The target is a KOW domain-containing protein from Halalkalibacter.

Target sequence: MSDVAEKPEINIQIDDRVEVTKGEYKGEKATVINVYNNTIAVNFDAITQQDGSNLRTVVKHDSYKKITG

Starting antibody Fv, numbered sequentially along each chain: VH: QVQLQESGPGLVAPSQSLSITCTVSGFSPTDLDDNWVRQPPGKGLEWLGMIFQSGSTEYNSALKSRLSISKDNSKSQVFLKMNSLHTDDTARYYCARGDHYALSYWGQGTTLTVSS VL: DIVLTQSPASLSASVGETVTITCRASGNINNYLAWYQQKQGKSPQLLVYYADDLADGVPSRFSGSGSGTQYSLKINSLQPEDFGSYYCQHLLFFLGTFGGGTKLEIK

This is the structural model for those sequences.
């Protein structure tokens, strides 16, 4: 009997809130602005660019958790 | 399959505003974002900005005060507005669709000439 | 604000030669770098994404390499249809940046 593994369903959508759990931005909170096959695009609450706007980047699906705030 | 087509005014005077429309047709992957890129005659490519599926935008920092990107999903259209035109805004303007890996789909571009 | 510095600005080579174009980033872009070919009068076309993945339909004589801040596009056994301009680009921080371009002329 072969071993059959199903991939977890990606349970994240635009406007969800997340906290980064790995890497350079570990502990930072963000809002999801797009969902890609391997990553999400996020807008960080507290990290800004030189022009004062919030930093936007990608986070892999194994490197965040959903939060309520 | 997916096709992007830009349409714009062709010729405008300095100090006026530019409006260009990108019409998207055919099937496209649903997780792609819309970008605007321009190319002055004989020069390289310059990224202008993008709009996410969420409606959030991001702009080239040197041009941000003059740019506005919006879209109408019901019509599959993306809009570029640029205010306070100068002669050095003369370029071919492209819409392109992609993600953080690459811009995979490009329109043929539309030429804007800014001349008094 | 990550700047991409592309070199050389232009080069000439004969059919059958191998050429390499480089792209340096002012900060780490974690392999989120794409290469485009633009033939005269045409829209850019994707060649390589994620530093070294070939886009569909791109001949295997094209290859990308690099990591961190230093990336290259290599064209083996140059063909007449490879004439044109080449651009590197990244969108990692959704502040898209193109390199200055490389004009490749075939002798």
């Amino acid at each position: 009997m072969s071993d059959v593994a199903e991939k977890p369903e990606i349970n994240i959508q635009i406007d969800d809130r997340v906290e980064v759990t790995k890497g350079e931005y570990k502990g930072e909170k963000a809002t999801v602005i797009n969902v890609y096959n391997n990553t999400i695009a996020v807008n960080f609450d507290a990290i800004t660019q030189q022009d004062g706007s919030n930093l936007r980047t990608v986070v892999k699906h194994d490197s965040y958790k959903k939060i309520t705030g | 399959q997916v096709q992007l087509q830009e349409s714009g005014p062709g010729l405008v005077a300095p100090s006026q505003s530019l409006s260009i429309t990108c019409t998207v047709s055919g099937f496209s992957p649903t997780d792609l974002d819309d970008n605007w890129v321009r190319q002055p005659p004989g020069k390289g490519l310059e990224w202008l900005g993008m709009i996410f599926q969420s409606g959030s935008t991001e702009y080239n920092s040197a041009l941000k005060s003059r740019l506005s990107i919006s879209k109408d999903n019901s019509k599959s259209q993306v809009f570029l507005k640029m205010n306070s035109l100068h002669t050095d805004d003369t370029a071919r303007y492209y819409c392109a669709r992609g993600d953080h890996y690459a811009l995979s789909y490009w329109g043929q571009g539309t030429t804007l000439t800014v001349s008094s | 604000d990550i700047v991409l510095t592309q070199s050389p600005a232009s080069l000439s080579a004969s059919v059958g030669e191998t050429v390499t174009i480089t792209c340096r980033a002012s900060g780490n872009i974690n392999n989120y770098l794409a290469w485009y070919q633009q033939k005269q009068g045409k829209s850019p076309q994707l060649l390589v994404y994620y530093a070294d993945d070939l886009a569909d339909g791109v001949p295997s004589r094209f290859s990308g390499s690099g990591s961190g801040t230093q990336y290259s596009l290599k064209i083996n056994s140059l063909q007449p249809e490879d004439f044109g301009s080449y651009y590197c680009q990244h969108l990692l921080f959704f502040l898209g940046t193109f390199g200055g371009g490389t004009k490749l002329e075939i002798k």

None of these binders was made or assayed, so every structure and every effect on binding is a prediction.

## Heavy-chain Phe52Val

The first mutant, heavy-chain Phe52Val in CDR-H2, ranks worse than the starting design. Phe52 lies against two strand residues of the target, Ile33 and Arg56, and with valine the model cannot place the antibody reliably. A short, branched side chain probably fails to span the surface the ring covers. The starting sequence remains the working design.

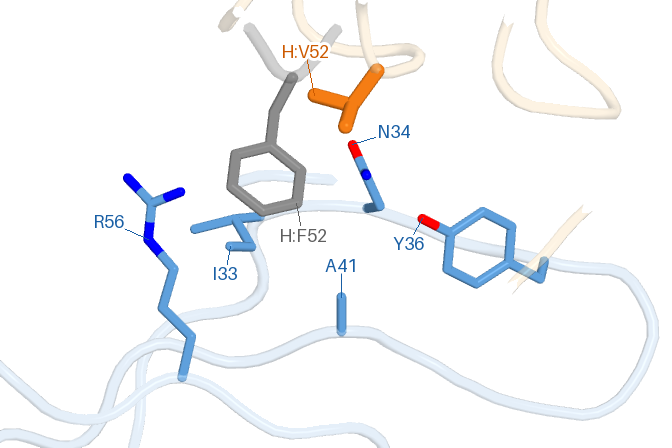
Heavy-chain Phe52Val near target Ile33, Asn34 and Arg56, with the old side chain gray, the new one orange and target residues blue. These views use one predicted model apiece and draw its polar contacts as dashes; the text counts only contacts that most of the models share.

## Heavy-chain Tyr101Trp

Heavy-chain Tyr101Trp, in CDR-H3, is predicted to destabilize the complex. The tyrosine only grazes target Asn38, yet the mutant has no dependable binding mode. So faint a contact does not explain the loss; the larger indole may disturb the antibody's own loop.

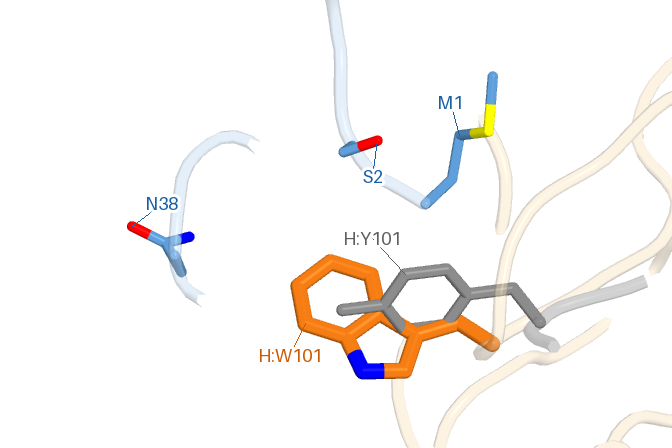
Heavy-chain Tyr101Trp with target Asn38.

## Light-chain Leu92Asn

With Leu92Asn in light-chain CDR-L3, binding is less likely, by the model. Leu92 makes a backbone hydrogen bond to target Thr57, which asparagine could in principle keep, but the docking becomes uncertain. Perhaps the leucine side chain helps hold the loop in position.

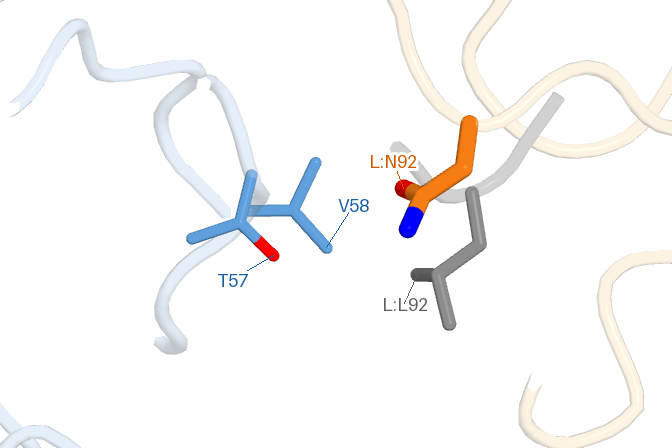
Light-chain Leu92Asn beside target Thr57 and Val58.

## Light-chain Phe93Leu

Next door, light-chain Phe93Leu ranks worse. The ring rests on target Thr57, and no convincing complex emerges with leucine. Since both residues are hydrophobic, the ring's size or flat shape seems to matter.

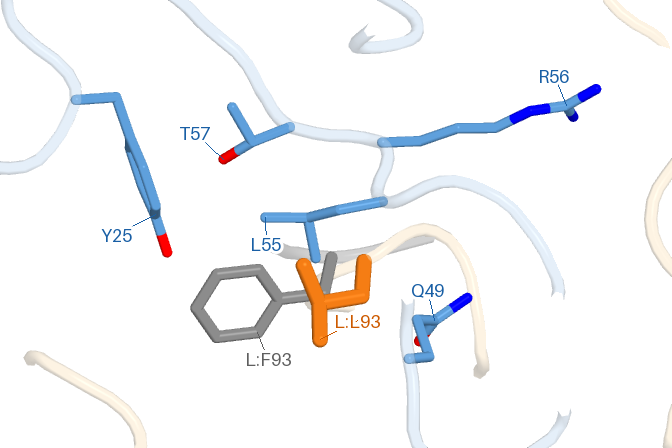
Light-chain Phe93Leu near target Leu55, Arg56 and Thr57.

## Heavy-chain Phe52Leu and Glu58Leu

Together, heavy-chain Phe52Leu and Glu58Leu are predicted to destabilize the complex. They remove the ring lying on target Ile33 and Arg56 and the carboxylate paired with that arginine, leaving the arrangement unresolved. The result fits a need for an aromatic at position 52, but the two effects cannot be separated.

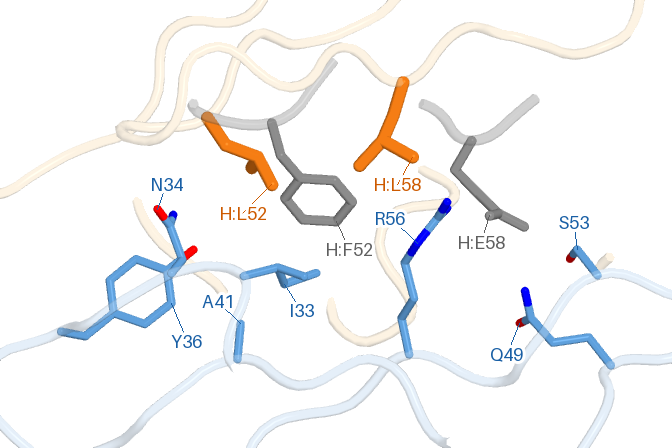
Heavy-chain Phe52Leu and Glu58Leu around target Ile33 and Arg56.

## Heavy-chain Ser54Asp

Heavy-chain Ser54Asp, in CDR-H2, makes the antibody less likely to bind, by the model. Ser54 sits against target Ile33, whereas the mutant finds no trustworthy placement. A carboxylate beside that hydrocarbon would presumably shed water without gaining a partner.

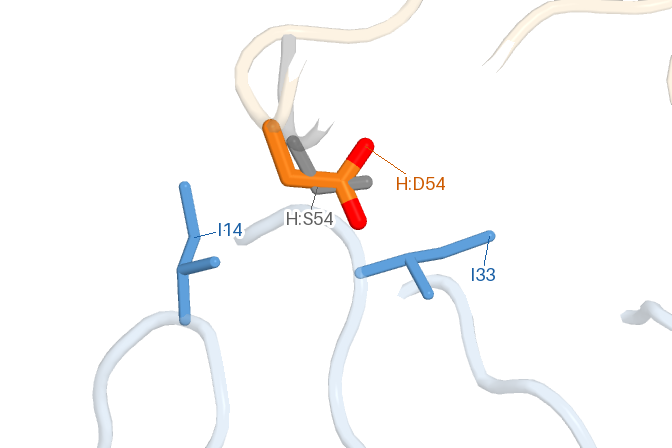
Heavy-chain Ser54Asp with target Ile14 and Ile33.

## Heavy-chain His100Arg

The CDR-H3 substitution heavy-chain His100Arg ranks far worse. His100 fits against target Tyr36 and Val58 while hydrogen-bonding to Thr39; with arginine, the model loses confidence in the complex. The compact imidazole offers both a flat face and a polar edge, and a long, charged side chain probably cannot supply them in the same space.

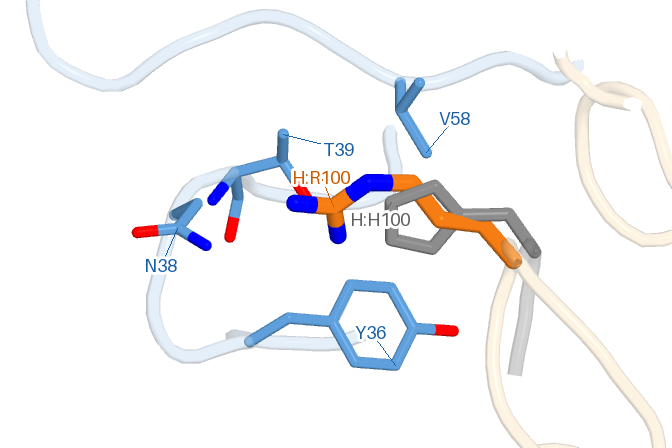
Heavy-chain His100Arg laid onto the working design's pose, with target Tyr36, Thr39 and Val58.

## Heavy-chain Asp33Asn and light-chain Phe94His

Combining heavy-chain Asp33Asn with light-chain Phe94His is predicted to destabilize the complex severely. Asp33, in CDR-H1, hydrogen-bonds to target Asn34 and Tyr36 and also leans on that tyrosine. Phe94, in CDR-L3, covers target Ala41, Arg56, Thr57 and Val58. No reliable pose survives, and either the lost charge or the smaller, more polar ring could be responsible.

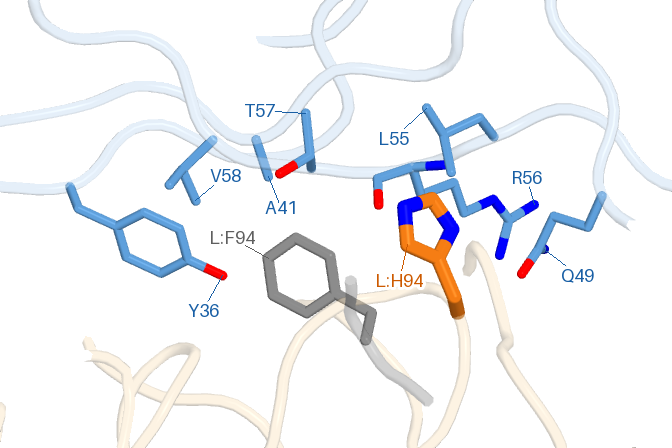
Light-chain Phe94His laid onto the working design's pose, with target Ala41, Arg56, Thr57 and Val58.

## Heavy-chain Asp33His

On its own, heavy-chain Asp33His ranks far worse. The aspartate's hydrogen bonds to target Asn34 and Tyr36 give way to an ill-defined interface. Histidine can hydrogen-bond too, so the site appears to need the particular reach or charge of a short carboxylate.

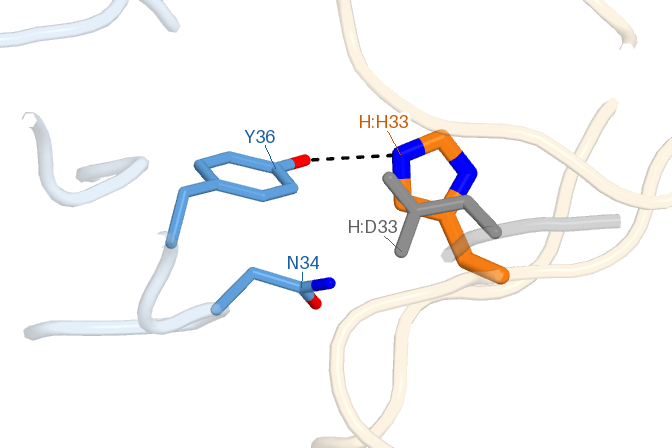
Heavy-chain Asp33His with target Asn34 and Tyr36.

## Heavy-chain Asp31Asn and Ser56Ala

Heavy-chain Asp31Asn and Ser56Ala together are predicted to stabilize the complex, and this mutant becomes the working design. In CDR-H1, Asp31 simply rested on target Tyr36. Asn31 instead hydrogen-bonds through its backbone to target Asn34, and through its side chain to the Val35 backbone and to Asn37. An amide can donate as well as accept, which may suit this polar stretch.

Position 56, in CDR-H2, stays peripheral: serine brushes target Ile33 and Arg56, alanine only Arg56. Light-chain Phe94 also gains contact with target Tyr36. The new bonds make Asn31 the tempting explanation, but neither substitution is tried alone.

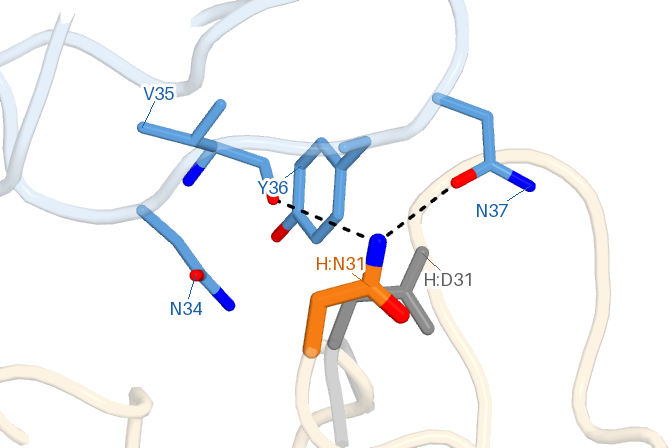
Heavy-chain Asp31Asn alongside target Asn34, Val35, Tyr36 and Asn37.

## Light-chain Phe93Glu

Light-chain Phe93Glu ranks below the new working design. Phe93 now lies on target Leu55 and Thr57; glutamate keeps Leu55 and hydrogen-bonds to Tyr25, but leaves Thr57. Elsewhere, heavy-chain Asn31 loses its bond to target Asn37, heavy-chain Phe52 leaves Arg56, and light-chain Tyr32 leaves Val58. The added polar contact apparently does not repay this loosening.

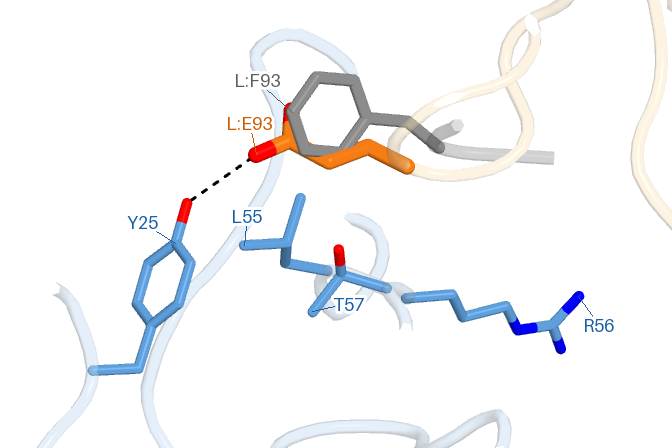
Light-chain Phe93Glu among target Tyr25, Leu55 and Thr57.

## Light-chain Phe93Met

Light-chain Phe93Met is less likely to bind, by the model. Methionine gives up target Leu55 and lies along Arg56, Thr57 and Val58. Meanwhile light-chain Leu92 loses its backbone bond to target Thr57, light-chain Tyr32 loses Val58, and heavy-chain Asn31 loses the Val35 backbone. Taken with leucine and glutamate, this suggests that the rigid ring helps seat the surrounding interface.

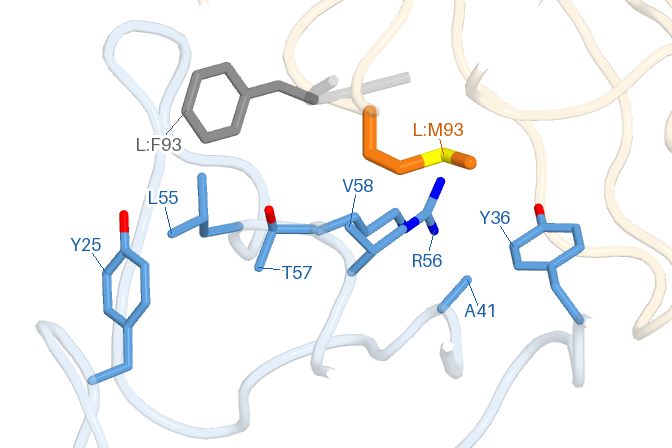
Light-chain Phe93Met near target Leu55, Arg56, Thr57 and Val58.

## Heavy-chain His100Arg on the Asn31/Ala56 background

Introduced into the current working design, heavy-chain His100Arg is predicted to be strongly destabilizing. Histidine here nestles against target Tyr36, Thr39 and Val58, still hydrogen-bonded to Thr39, and arginine again leaves the docking unsettled. Seeing this on both backgrounds points to a poor local fit.

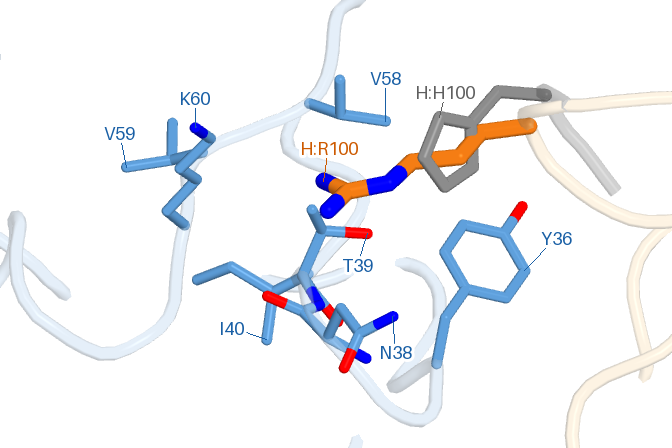
Heavy-chain His100Arg laid onto the working design's pose, near target Tyr36, Thr39 and Val58.

## Heavy-chain Ser54Glu and light-chain Leu92Asn

The mutant carrying heavy-chain Ser54Glu and light-chain Leu92Asn ranks far worse. In the working design, Ser54 touches target Ile33 and hydrogen-bonds to its backbone, while the Leu92 backbone bonds to target Thr57. The mutant yields no credible pose. Leu92Asn and an acid at position 54 were each unfavorable earlier, so both may contribute.

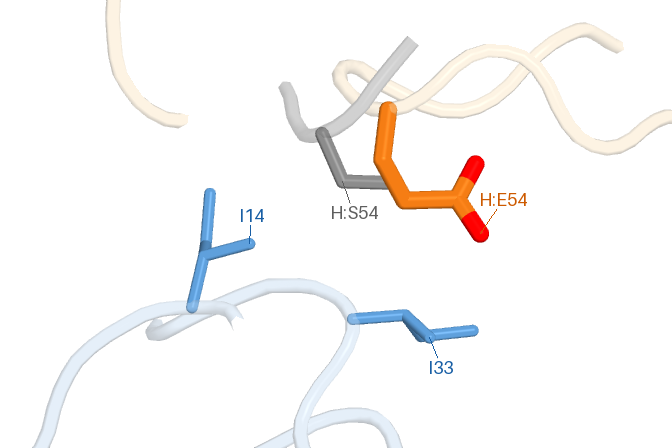
Heavy-chain Ser54Glu beside target Ile14 and Ile33.

## Heavy-chain Glu58Ser

Heavy-chain Glu58Ser, in CDR-H2, is more likely to bind, by the model, and is carried forward. Glu58 formed a salt bridge with target Arg56, which serine scarcely reaches, and heavy-chain Gln53 also loses its packing on target Asn34. These contacts do not explain the gain. Exposed salt bridges often contribute little once desolvation is paid for, and a smaller residue may let the loop settle differently. The earlier Phe52Leu/Glu58Leu result therefore need not reflect the missing bridge.

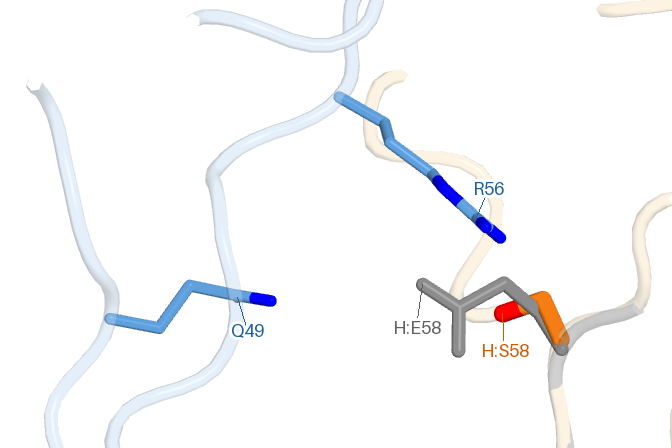
Heavy-chain Glu58Ser with target Gln49 and Arg56.

## Light-chain Phe94Asp

A large destabilization is predicted for light-chain Phe94Asp. Phe94 spreads across target Tyr36, Ala41, Arg56, Thr57 and Val58, whereas aspartate retains only Arg56, touching it and hydrogen-bonding to its backbone. The antibody shifts: heavy-chain Phe52 reaches target Ala41, heavy-chain Ser54 hydrogen-bonds to the Ile33 backbone, and light-chain Tyr32 leaves Val58. Those new contacts seem a poor substitute for a ring covering this largely nonpolar patch.

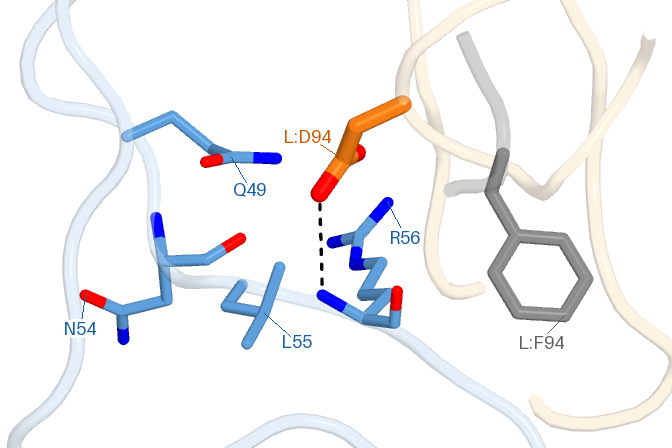
Light-chain Phe94Asp near target Leu55 and Arg56, with the previous binder laid onto the new pose.

## Heavy-chain Ser54Thr

Heavy-chain Ser54Thr ranks better and becomes the working design. Serine by now rests on target Ile14, in a loop, and threonine keeps that contact. The gains appear elsewhere: heavy-chain Phe52 packs against target Asn34, heavy-chain Gln53 hydrogen-bonds to it, and light-chain Tyr50 hydrogen-bonds to target Lys60. Unlike the acids tried here, threonine stays neutral and keeps a hydroxyl, and its extra methyl may suit the isoleucine or steady CDR-H2.

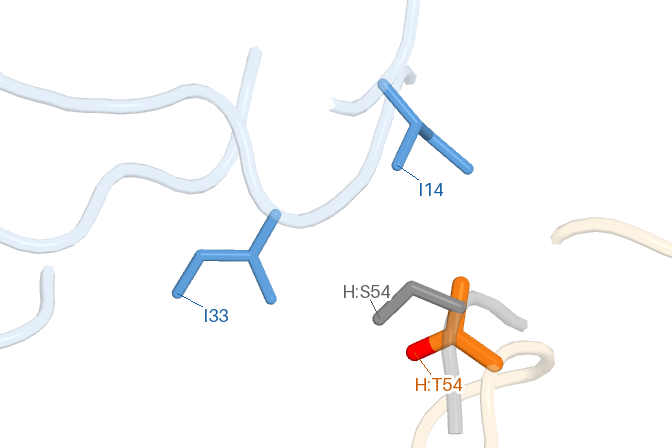
Heavy-chain Ser54Thr with target Ile14 and Ile33.

## Heavy-chain Asp33Trp

With heavy-chain Asp33Trp, the antibody is far less likely to bind, by the model. Asp33 still hydrogen-bonds to target Asn34 and Tyr36, and the tryptophan mutant cannot be positioned with any certainty. The indole lacks the carboxylate's acceptors and probably crowds the site.

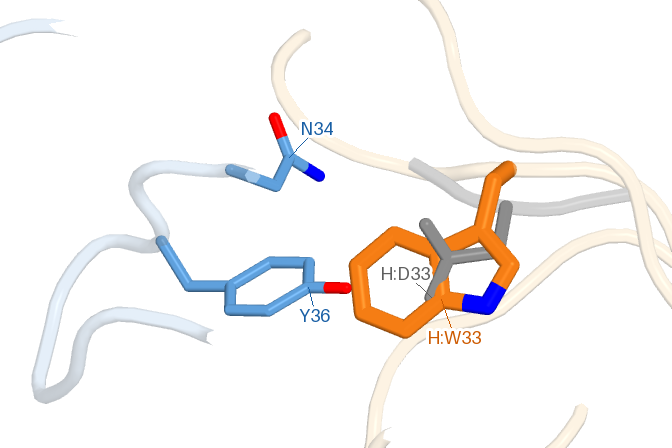
Heavy-chain Asp33Trp laid onto the working design's pose, with target Asn34 and Tyr36.

## What the predictions favor

The best design carries heavy-chain Asp31Asn, Ser54Thr, Ser56Ala and Glu58Ser, with the light chain unchanged. It ranks far better than the start, and its interface is modelled with confidence.

Final sequence: VH: QVQLQESGPGLVAPSQSLSITCTVSGFSPTNLDDNWVRQPPGKGLEWLGMIFQTGATSYNSALKSRLSISKDNSKSQVFLKMNSLHTDDTARYYCARGDHYALSYWGQGTTLTVSS VL: DIVLTQSPASLSASVGETVTITCRASGNINNYLAWYQQKQGKSPQLLVYYADDLADGVPSRFSGSGSGTQYSLKINSLQPEDFGSYYCQHLLFFLGTFGGGTKLEIK

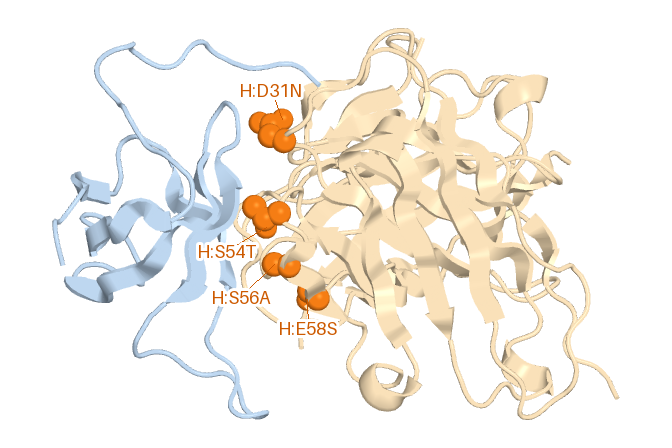
The final complex, with the target pale blue, the binder pale orange and side chains that differ from the start as orange spheres.

Around target Asn34 to Thr39, the predictions favor compact hydrogen-bonding residues: heavy-chain Asp33 for Asn34 and Tyr36, and heavy-chain His100 for Thr39, with its ring against Tyr36 and Val58. Heavy-chain Asn31 bonds to target Asn34 and the Val35 backbone, though its benefit is seen only together with Ala56.

The less polar surfaces favor aromatic rings. Heavy-chain Phe52 covers target Ile33 and Asn34, light-chain Phe93 covers Leu55 and Thr57, and light-chain Phe94 bridges Tyr36, Ala41 and the Arg56 to Val58 strand. That strand also takes backbone hydrogen bonds from heavy-chain Thr57 and light-chain Leu92. Heavy-chain Lys64 pairs with target Asp51 and light-chain Tyr50 with target Lys60, but neither was varied.

In CDR-H2, small neutral residues are favored: threonine at position 54, beside target Ile14, and serine at 58, even at the cost of a salt bridge. The predictions argue against acids at heavy-chain 54, bulkier residues at heavy-chain 33, 100 and 101, asparagine at light-chain 92, and trading any of these phenylalanines for an aliphatic or acidic side chain.